# Antibody Fv variants against Immunity protein 53

The target is bacterial Immunity protein 53: MWIPISLKKLENLILSGELELEDELLNFWNLIKIEPRKWQEEEYGDEGGGFWVVAIFGNEVIYYNDIEDGFNISEYKTYGQIREYHCSQSELNWTVIGLYERIKIKN

The starting Fv, with each chain numbered sequentially: VH: QVQLVQSGAEVKKPGASVKVSCKAFGYTFTDYFIHWVRQAPGQGLEWVGWIKPENGFTRYAQKFQGRVTMTRDTSISTAYMELSRLRSDDTAVYYCARWPRGGFSGFDSWGQGTMVTVSS VL: DIQMTQSPSSVSASVGDRVTIACQASQYIYFDLNWYQQRPGKAPQLLIYAANKLQSGVPSRFSGSGSGTDFTLTINSLQPEDFATYYCQQVQSYPVTFGGGTKLEIK

Predicted starting complex, target first:
Amino acid sequence: MWIPISLKKLENLILSGELELEDELLNFWNLIKIEPRKWQEEEYGDEGGGFWVVAIFGNEVIYYNDIEDGFNISEYKTYGQIREYHCSQSELNWTVIGLYERIKIKN
Amino acid sequence: QVQLVQSGAEVKKPGASVKVSCKAFGYTFTDYFIHWVRQAPGQGLEWVGWIKPENGFTRYAQKFQGRVTMTRDTSISTAYMELSRLRSDDTAVYYCARWPRGGFSGFDSWGQGTMVTVSS
Amino acid sequence: DIQMTQSPSSVSASVGDRVTIACQASQYIYFDLNWYQQRPGKAPQLLIYAANKLQSGVPSRFSGSGSGTDFTLTINSLQPEDFATYYCQQVQSYPVTFGGGTKLEIK
């Protein structure tokens, strides 16, 4: 059983990542960010009450994986359900850059 | 400096078990995951699993699930991997490697490897 | 599972040459790719993390590039000590997987 990150500590991690974003990346982040919400993740996330989702764009979310201590990206089909457990230990700014680049390739 | 020191080579018969140790020096043991990676002679690298020394939580590659057990003793900064019901295709060098908790990194320090030979 | 395809499987080159090694992921892995050097009889050593960041103590003749699914390790001005096998590794999703390796032989 893992111990969930507090919302206050998560908000500090988000702020740290935001401070590293500039120009179009910061605009993108501001467009996609949400107030953090717990989504379910069946593999391991639900053992600690789910993972915090911090951004949504289309059918993709950015979430914090408390087990791996990093931000990750997952597709979703059902709101509130993280489909993909990933083990990246990325800080938020790198995760935002990665999503931005992926969206440009898809389009 | 940072060092991971593994136990010595082992020769085992099929059906036996082996327990390999990995002692950490020069860093805070609970700040890093310990992963185990094996390499059969002349082959590439294969991930076995990890242990989180802080709390003992483990994750194993599916092919080893049920045969591998990873443990640790934080009082002596040592991780262990035990592989049971050995067969000839388990013959490999077994490495421990550390992985930072949080932030980008990779396996930035490896043990010297432990050769496990399984033969009749 | 994410399959990592490395090419070429081996290469012969002379001291002073520029060598390029490719690694392709079967799924999008953003920047979650590492490169390792393994000298005969030794444990692997980390060269590059996050696709393009040089690990401390690694000579600047090594560089990494790429993101997403296609990655490259480049060795400029090959030295005799660079005789080794090189592995890429994805760290986006478990199980952690490695490329099949590229053996670099010095003429």

Every statement about binding here is inferred from computed structures, and nothing has been measured.

## Round 1: light-chain Q92N

Light-chain Gln92 rests against target His86 and forms a backbone hydrogen bond with target Cys87. For the Q92N variant, predicted binding is about the same. The shorter Asn keeps both contacts and adds a hydrogen bond to His86, while light-chain Ser67 loses one to target Glu101. The starting design remains the running best.

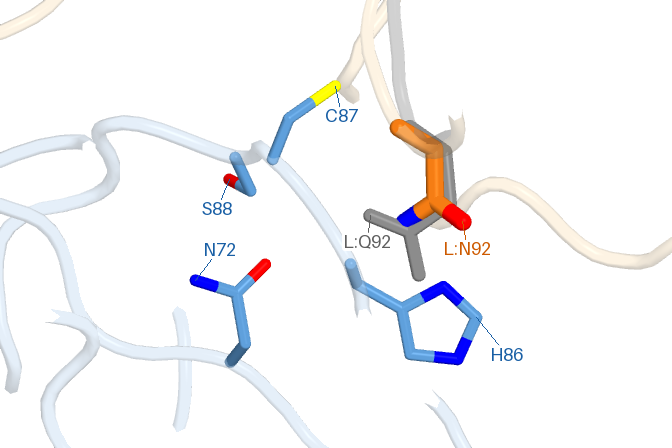
Light-chain Q92N near target His86 and Cys87, with the old side chain gray, the new one orange and target residues blue. Dashes in these pictures mark polar contacts in a single prediction; the text counts only contacts that most of the models share.

## Round 2: light-chain Y30A and S93T

Light-chain Tyr30 lies against target Ile73, Gly98 and Arg102, hydrogen-bonding to the arginine, while light-chain Ser93 bonds to target His86. With Y30A and S93T together, the modelled interaction is undermined. Thr93 keeps its hydrogen bond, but Ala30 only grazes Gly98. The missing ring is the likelier cause, though this round cannot separate the substitutions. Neither is kept.

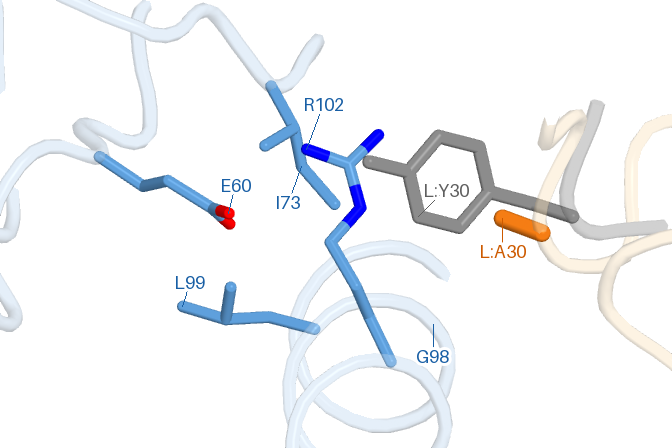
Light-chain Y30A with target Ile73, Gly98 and Arg102.

## Round 3: light-chain F31S

Light-chain Phe31, in CDR-L1, covers Trp94, Ile97, Gly98 and Glu101 on a target helix. Versus the running best, F31S is predicted to bind worse and is dropped. Serine makes no lasting contact, probably because it is too small and polar to cover this largely nonpolar patch.

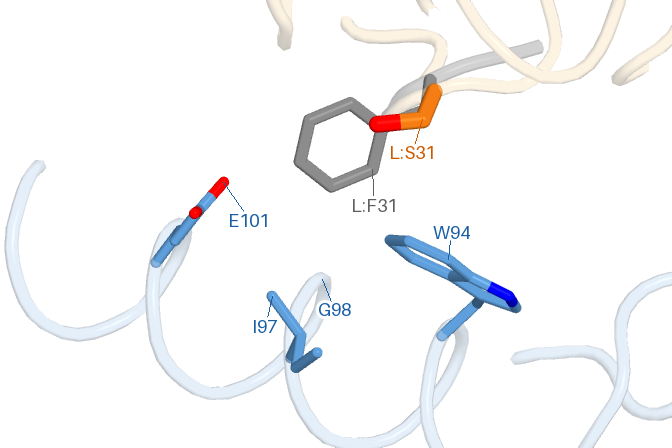
Light-chain F31S with target Trp94, Ile97, Gly98 and Glu101.

## Round 4: light-chain Y94G

Light-chain Tyr94, in CDR-L3, sits against target loop residues Glu68, Tyr85 and Cys87 and hydrogen-bonds to Glu68. In mutant Y94G, predicted binding is diminished. Glycine scarcely reaches Cys87, and new contacts between heavy-chain Trp50 and target Glu68 apparently cannot make up for the ring. Tyr94 stays.

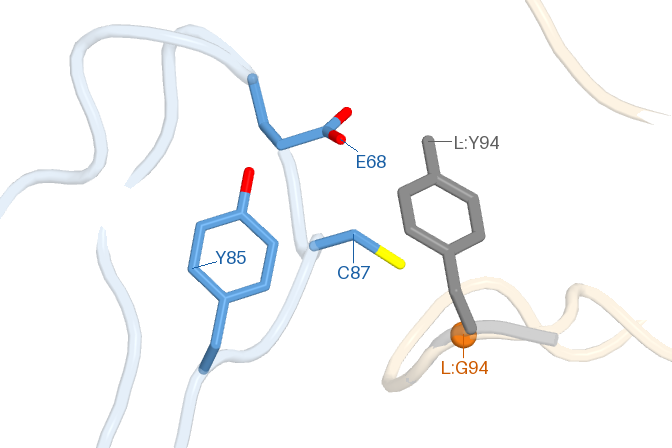
Light-chain Y94G with target Glu68, Tyr85 and Cys87.

## Round 5: heavy-chain G102A

Heavy-chain Gly102, in CDR-H3, only brushes target Asp69. For the G102A variant, the interface is expected to bind no differently. Alanine makes the same glancing contact, suggesting that its methyl group fits but finds little to do. The running best is unchanged.

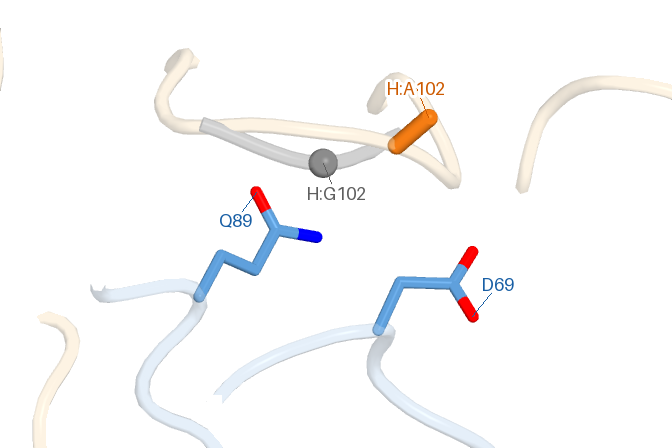
Heavy-chain G102A with target Asp69 and Gln89.

## Round 6: light-chain Y94V

Y94V puts a branched aliphatic group in place of light-chain Tyr94, which spans target Glu68, Tyr85 and Cys87. Due to this substitution, the computed interaction is weakened. Valine holds only the Cys87 contact, so hydrophobicity seems insufficient without tyrosine's reach or hydrogen bond. It is not kept.

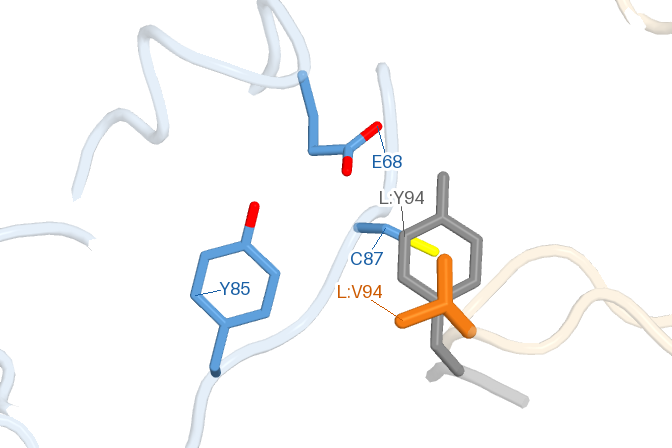
Light-chain Y94V with target Glu68, Tyr85 and Cys87.

## Round 7: light-chain Y28A

Light-chain Tyr28, in CDR-L1, leans on target Arg102. Versus the running best, Y28A binds worse in the prediction and is set aside. Alanine has no stable contact with the target. Aromatic rings pair well with arginine's flat, charged end, and losing such a pairing may be the cost.

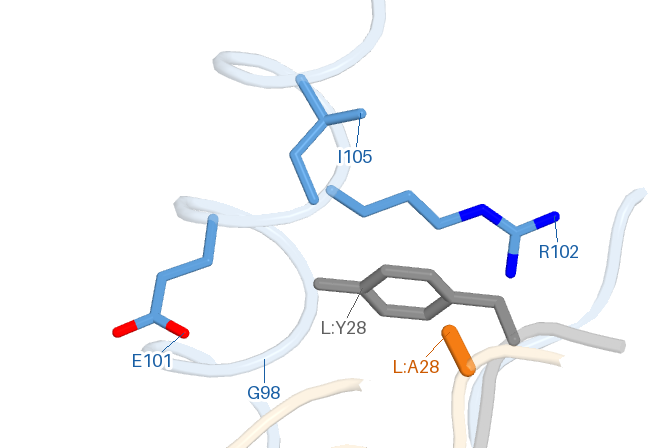
Light-chain Y28A with target Glu101, Arg102 and Ile105.

## Round 8: heavy-chain F57L

Heavy-chain Phe57, in CDR-H2, rests on target Tyr44. In mutant F57L, predicted binding is enhanced, and this variant becomes the running best. Leucine gives up Tyr44 and only lightly meets target Trp2 and Ile67, so the contacts do not explain the gain.

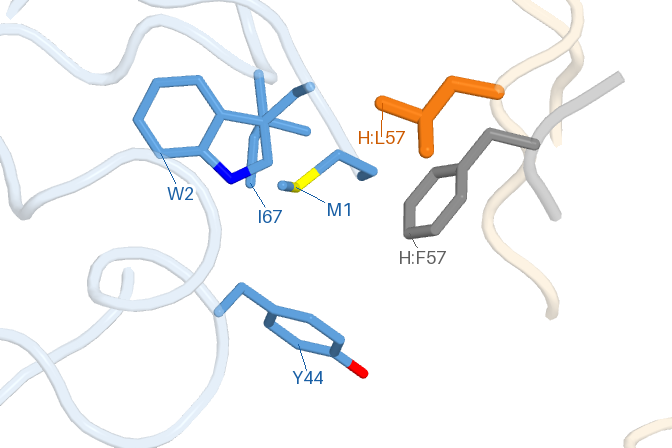
Heavy-chain F57L with target Trp2, Tyr44 and Ile67.

## Round 9: light-chain F31L and Y94K

Light-chain Phe31 now covers target Trp94, Ile97 and Gly98, and light-chain Tyr94 still spans target Glu68, Tyr85 and Cys87. For the variant with F31L and Y94K, modelled binding is far worse. Leu31 loses target Trp94, and Lys94 touches only Cys87, forming no salt bridge with Glu68. Heavy-chain Arg101 also ends up near the like charge of target Lys9. Disturbing two patches at once may explain the large drop, and both substitutions are discarded.

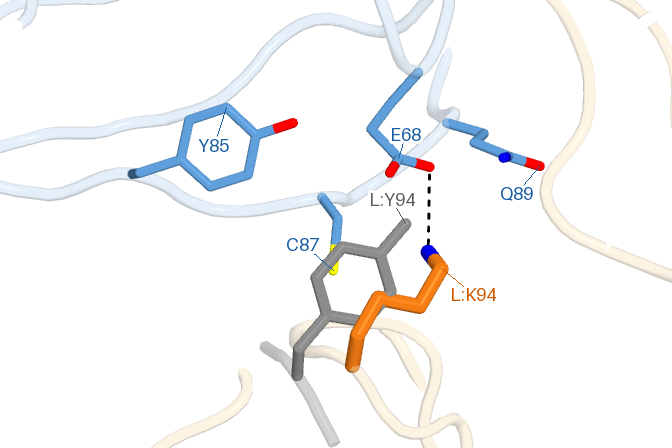
Light-chain Y94K with target Glu68, Tyr85, Cys87 and Gln89.

## Round 10: light-chain F31Y

F31Y adds a hydroxyl to light-chain Phe31, the ring over target Trp94, Ile97 and Gly98. The predicted interaction is essentially undisturbed. Tyrosine keeps Trp94 and Ile97 and trades Gly98 for packing and a hydrogen bond with target Glu101. The ring appears to be what matters, and the running best retains Phe31.

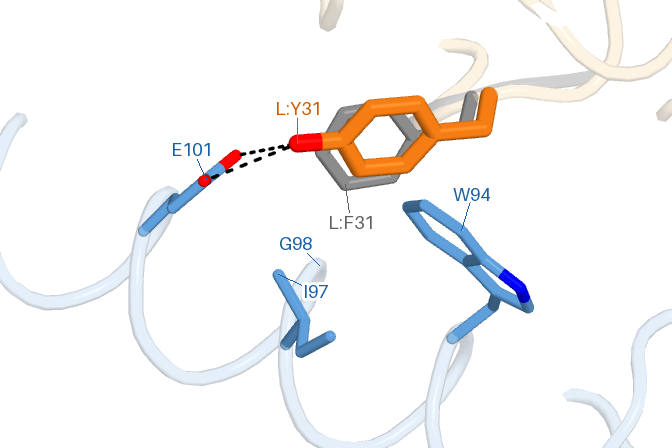
Light-chain F31Y with target Trp94, Ile97 and Glu101.

## Round 11: light-chain Y30A

Y30A, now alone, removes the light-chain tyrosine that contacts target Ile73, Gly98 and Arg102. Versus the running best, it is predicted to bind far worse. Alanine just skims Gly98, and a new hydrogen bond from light-chain Tyr28 to that residue's backbone seems a poor replacement for the lost packing. This supports the suspicion from round 2, and Tyr30 stays.

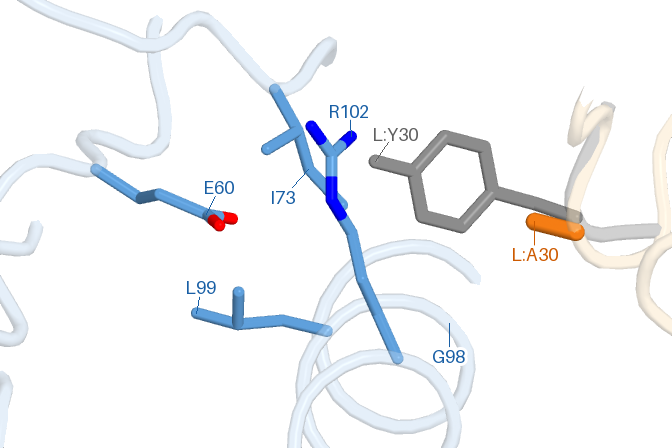
Light-chain Y30A with target Ile73, Gly98, Leu99 and Arg102.

## Round 12: heavy-chain W99Y and light-chain Q92N

Heavy-chain Trp99, in CDR-H3, touches and hydrogen-bonds to target Gln89, while light-chain Gln92 contacts target His86 and Cys87. In the mutant with W99Y and Q92N, computed binding is enhanced, and both join the running best.

Tyr99 still lies against Gln89 without the hydrogen bond, and the backbone of heavy-chain Pro100 now supplies one. Asn92 swaps packing for a hydrogen bond to His86 and keeps the backbone bond to Cys87. Q92N alone changes little in round 1, hinting at a role for the smaller ring at 99, but the gain belongs to the pair.

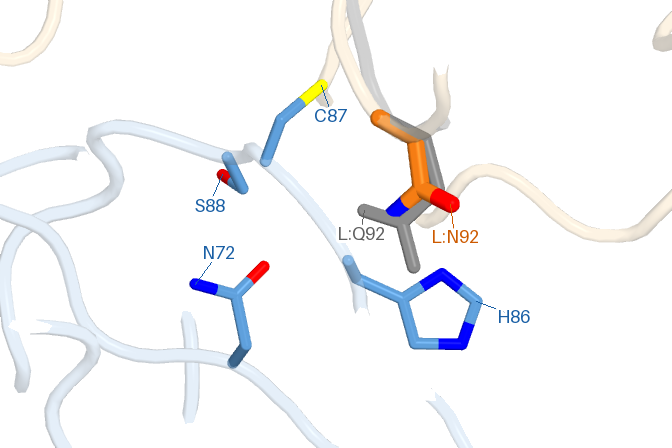
Light-chain Q92N with target Asn72, His86, Cys87 and Ser88.

## Round 13: light-chain Y28H and F31R

Light-chain Tyr28 now reaches target Arg102 and Ile105, and light-chain Phe31 covers target Trp94, Ile97 and Gly98. For the variant with Y28H and F31R, the interface is predicted to bind worse. His28 makes no persistent contact, and Arg31 retains only Trp94. Reduced coverage of the helix is a plausible cause, though each substitution's share is unknown. Neither is kept.

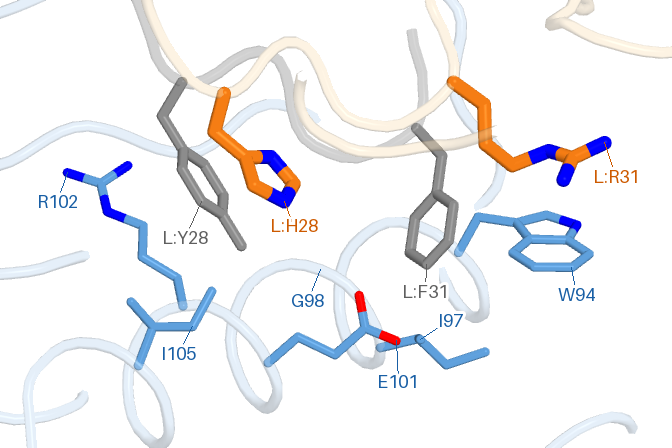
Light-chain Y28H and F31R with target Trp94, Ile97, Arg102 and Ile105.

## Round 14: light-chain Y30F

Y30F removes the hydroxyl from light-chain Tyr30, which touches target Ile73, Gly98 and Arg102 and hydrogen-bonds to the last. The modelled interaction is largely undisturbed. Phenylalanine loses Arg102 but keeps Ile73 and Gly98. Set beside Y30A, this suggests that ring packing matters more than the hydrogen bond. The running best keeps Tyr30.

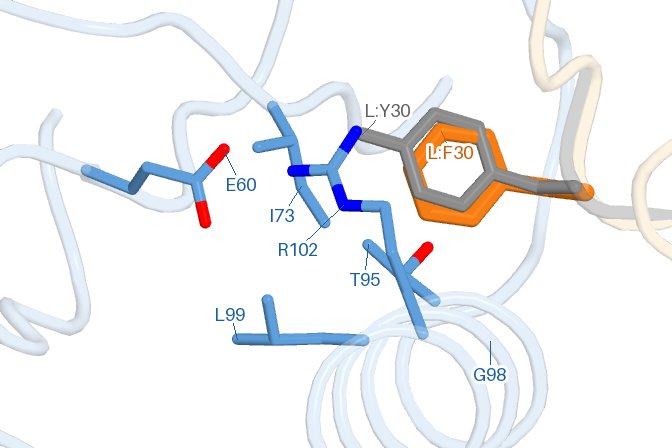
Light-chain Y30F with target Ile73, Gly98 and Arg102.

## Round 15: light-chain N92L and Y94G

Light-chain Asn92 hydrogen-bonds to target His86 and Cys87, and light-chain Tyr94 spans target Glu68, Tyr85 and Cys87. Versus the running best, N92L with Y94G is expected to bind worse and is dropped. Leu92 keeps the backbone bond but merely rests on His86, while Gly94 hardly meets Cys87. Given round 4, Y94G could account for the loss, leaving leucine's effect uncertain.

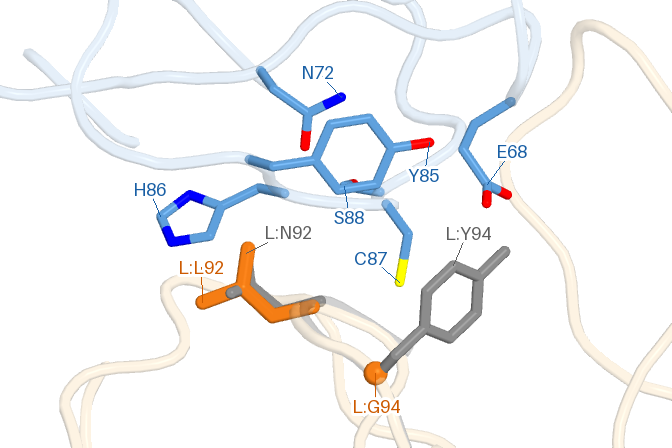
Light-chain N92L and Y94G with target Glu68, Tyr85, His86 and Cys87.

## Round 16: heavy-chain F104Y

Heavy-chain Phe104, in CDR-H3, sits against target Ser90 and Trp94. In mutant F104Y, predicted binding is preserved. Tyrosine makes the same contacts, and its hydroxyl apparently finds no partner on the target. Phe104 remains.

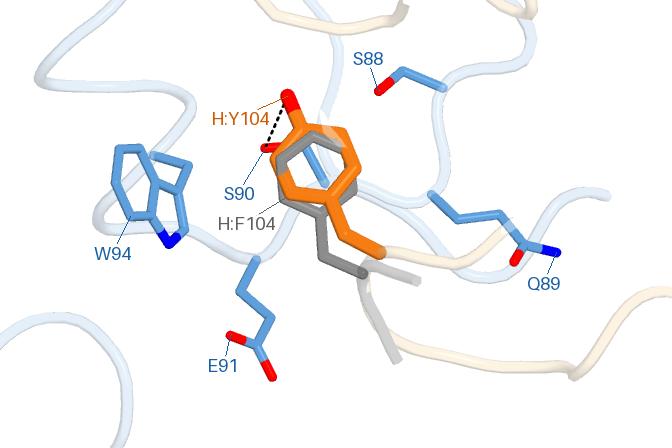
Heavy-chain F104Y with target Ser90 and Trp94.

## Round 17: heavy-chain W50R

Heavy-chain Trp50, in CDR-H2, lies against target Ile67. For the W50R variant, the interface is predicted to bind better, and it becomes the running best. Arginine exchanges that packing for a salt bridge with target Glu68. Nearby, heavy-chain Leu57 settles on target Trp2 and heavy-chain Arg59 on target Tyr85. A positive charge probably suits this acidic target loop better than a neutral ring.

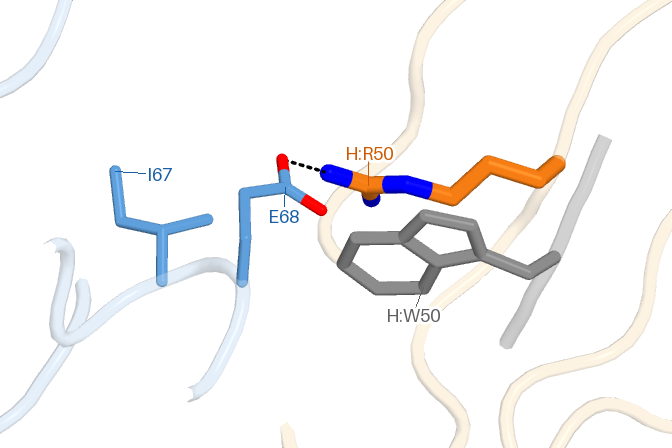
Heavy-chain W50R with target Ile67 and Glu68.

## Round 18: heavy-chain R59V

Heavy-chain Arg59 lies along target Tyr44 and Tyr85. With R59V, the computed interaction is about unchanged. Valine only grazes Tyr44, which suggests that the arginine's packing contributes little overall. The substitution is not carried forward.

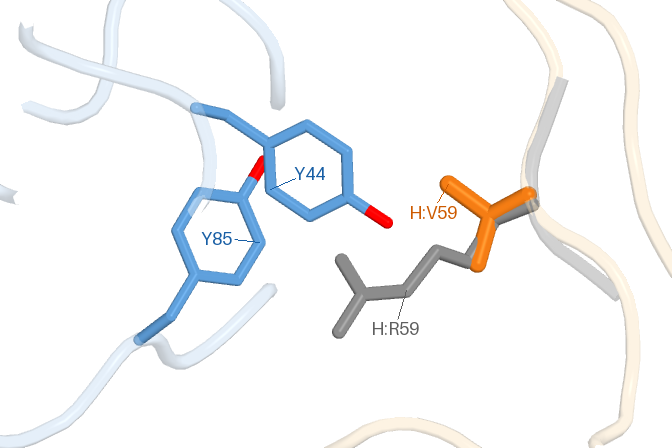
Heavy-chain R59V with target Tyr44 and Tyr85.

## The overall best design

The best design carries heavy-chain W50R, F57L and W99Y and light-chain Q92N. It is predicted to bind far better than the start, and its interface is modelled with confidence.

Its sequence is: VH: QVQLVQSGAEVKKPGASVKVSCKAFGYTFTDYFIHWVRQAPGQGLEWVGRIKPENGLTRYAQKFQGRVTMTRDTSISTAYMELSRLRSDDTAVYYCARYPRGGFSGFDSWGQGTMVTVSS VL: DIQMTQSPSSVSASVGDRVTIACQASQYIYFDLNWYQQRPGKAPQLLIYAANKLQSGVPSRFSGSGSGTDFTLTINSLQPEDFATYYCQQVNSYPVTFGGGTKLEIK

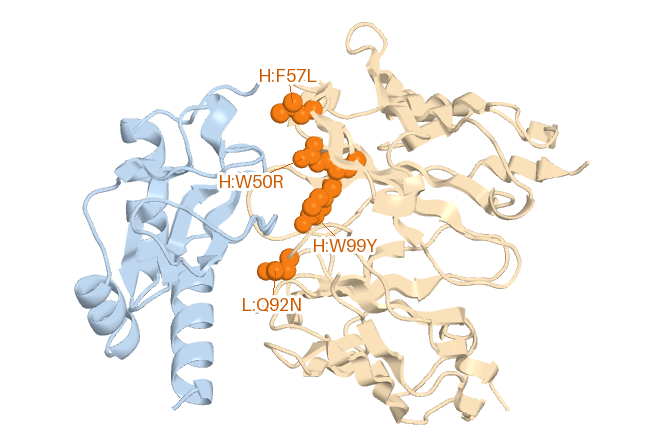
The whole final complex, with the target pale blue, the binder pale orange and side chains that differ from the start as orange spheres.

## What this target wants from a binder

Along the target helix from Trp94 to Ile105, the predictions favor aromatic rings at light-chain positions 28, 30 and 31. Phe and Tyr serve about equally at 30 and 31. Against the target loops, they favor light-chain Tyr94, which reaches Glu68, Tyr85 and Cys87 together.

At the acidic loop, the models favor positive charge: heavy-chain Arg50 pairs with target Glu68, and heavy-chain Lys52 and Arg101, neither varied here, pair with target Asp69. They also prefer Leu to Phe at heavy-chain 57, and favor heavy-chain Tyr99 together with light-chain Asn92 along target His86 to Gln89. Heavy-chain positions 59, 102 and 104 each tolerate the one alternative tried.

The predictions argue against small side chains at light-chain 28, 30, 31 and 94, where each such substitution weakens modelled binding. Leu or Arg at light-chain 31, His at 28 and Lys at 94 also look unpromising, although that evidence comes only from paired substitutions.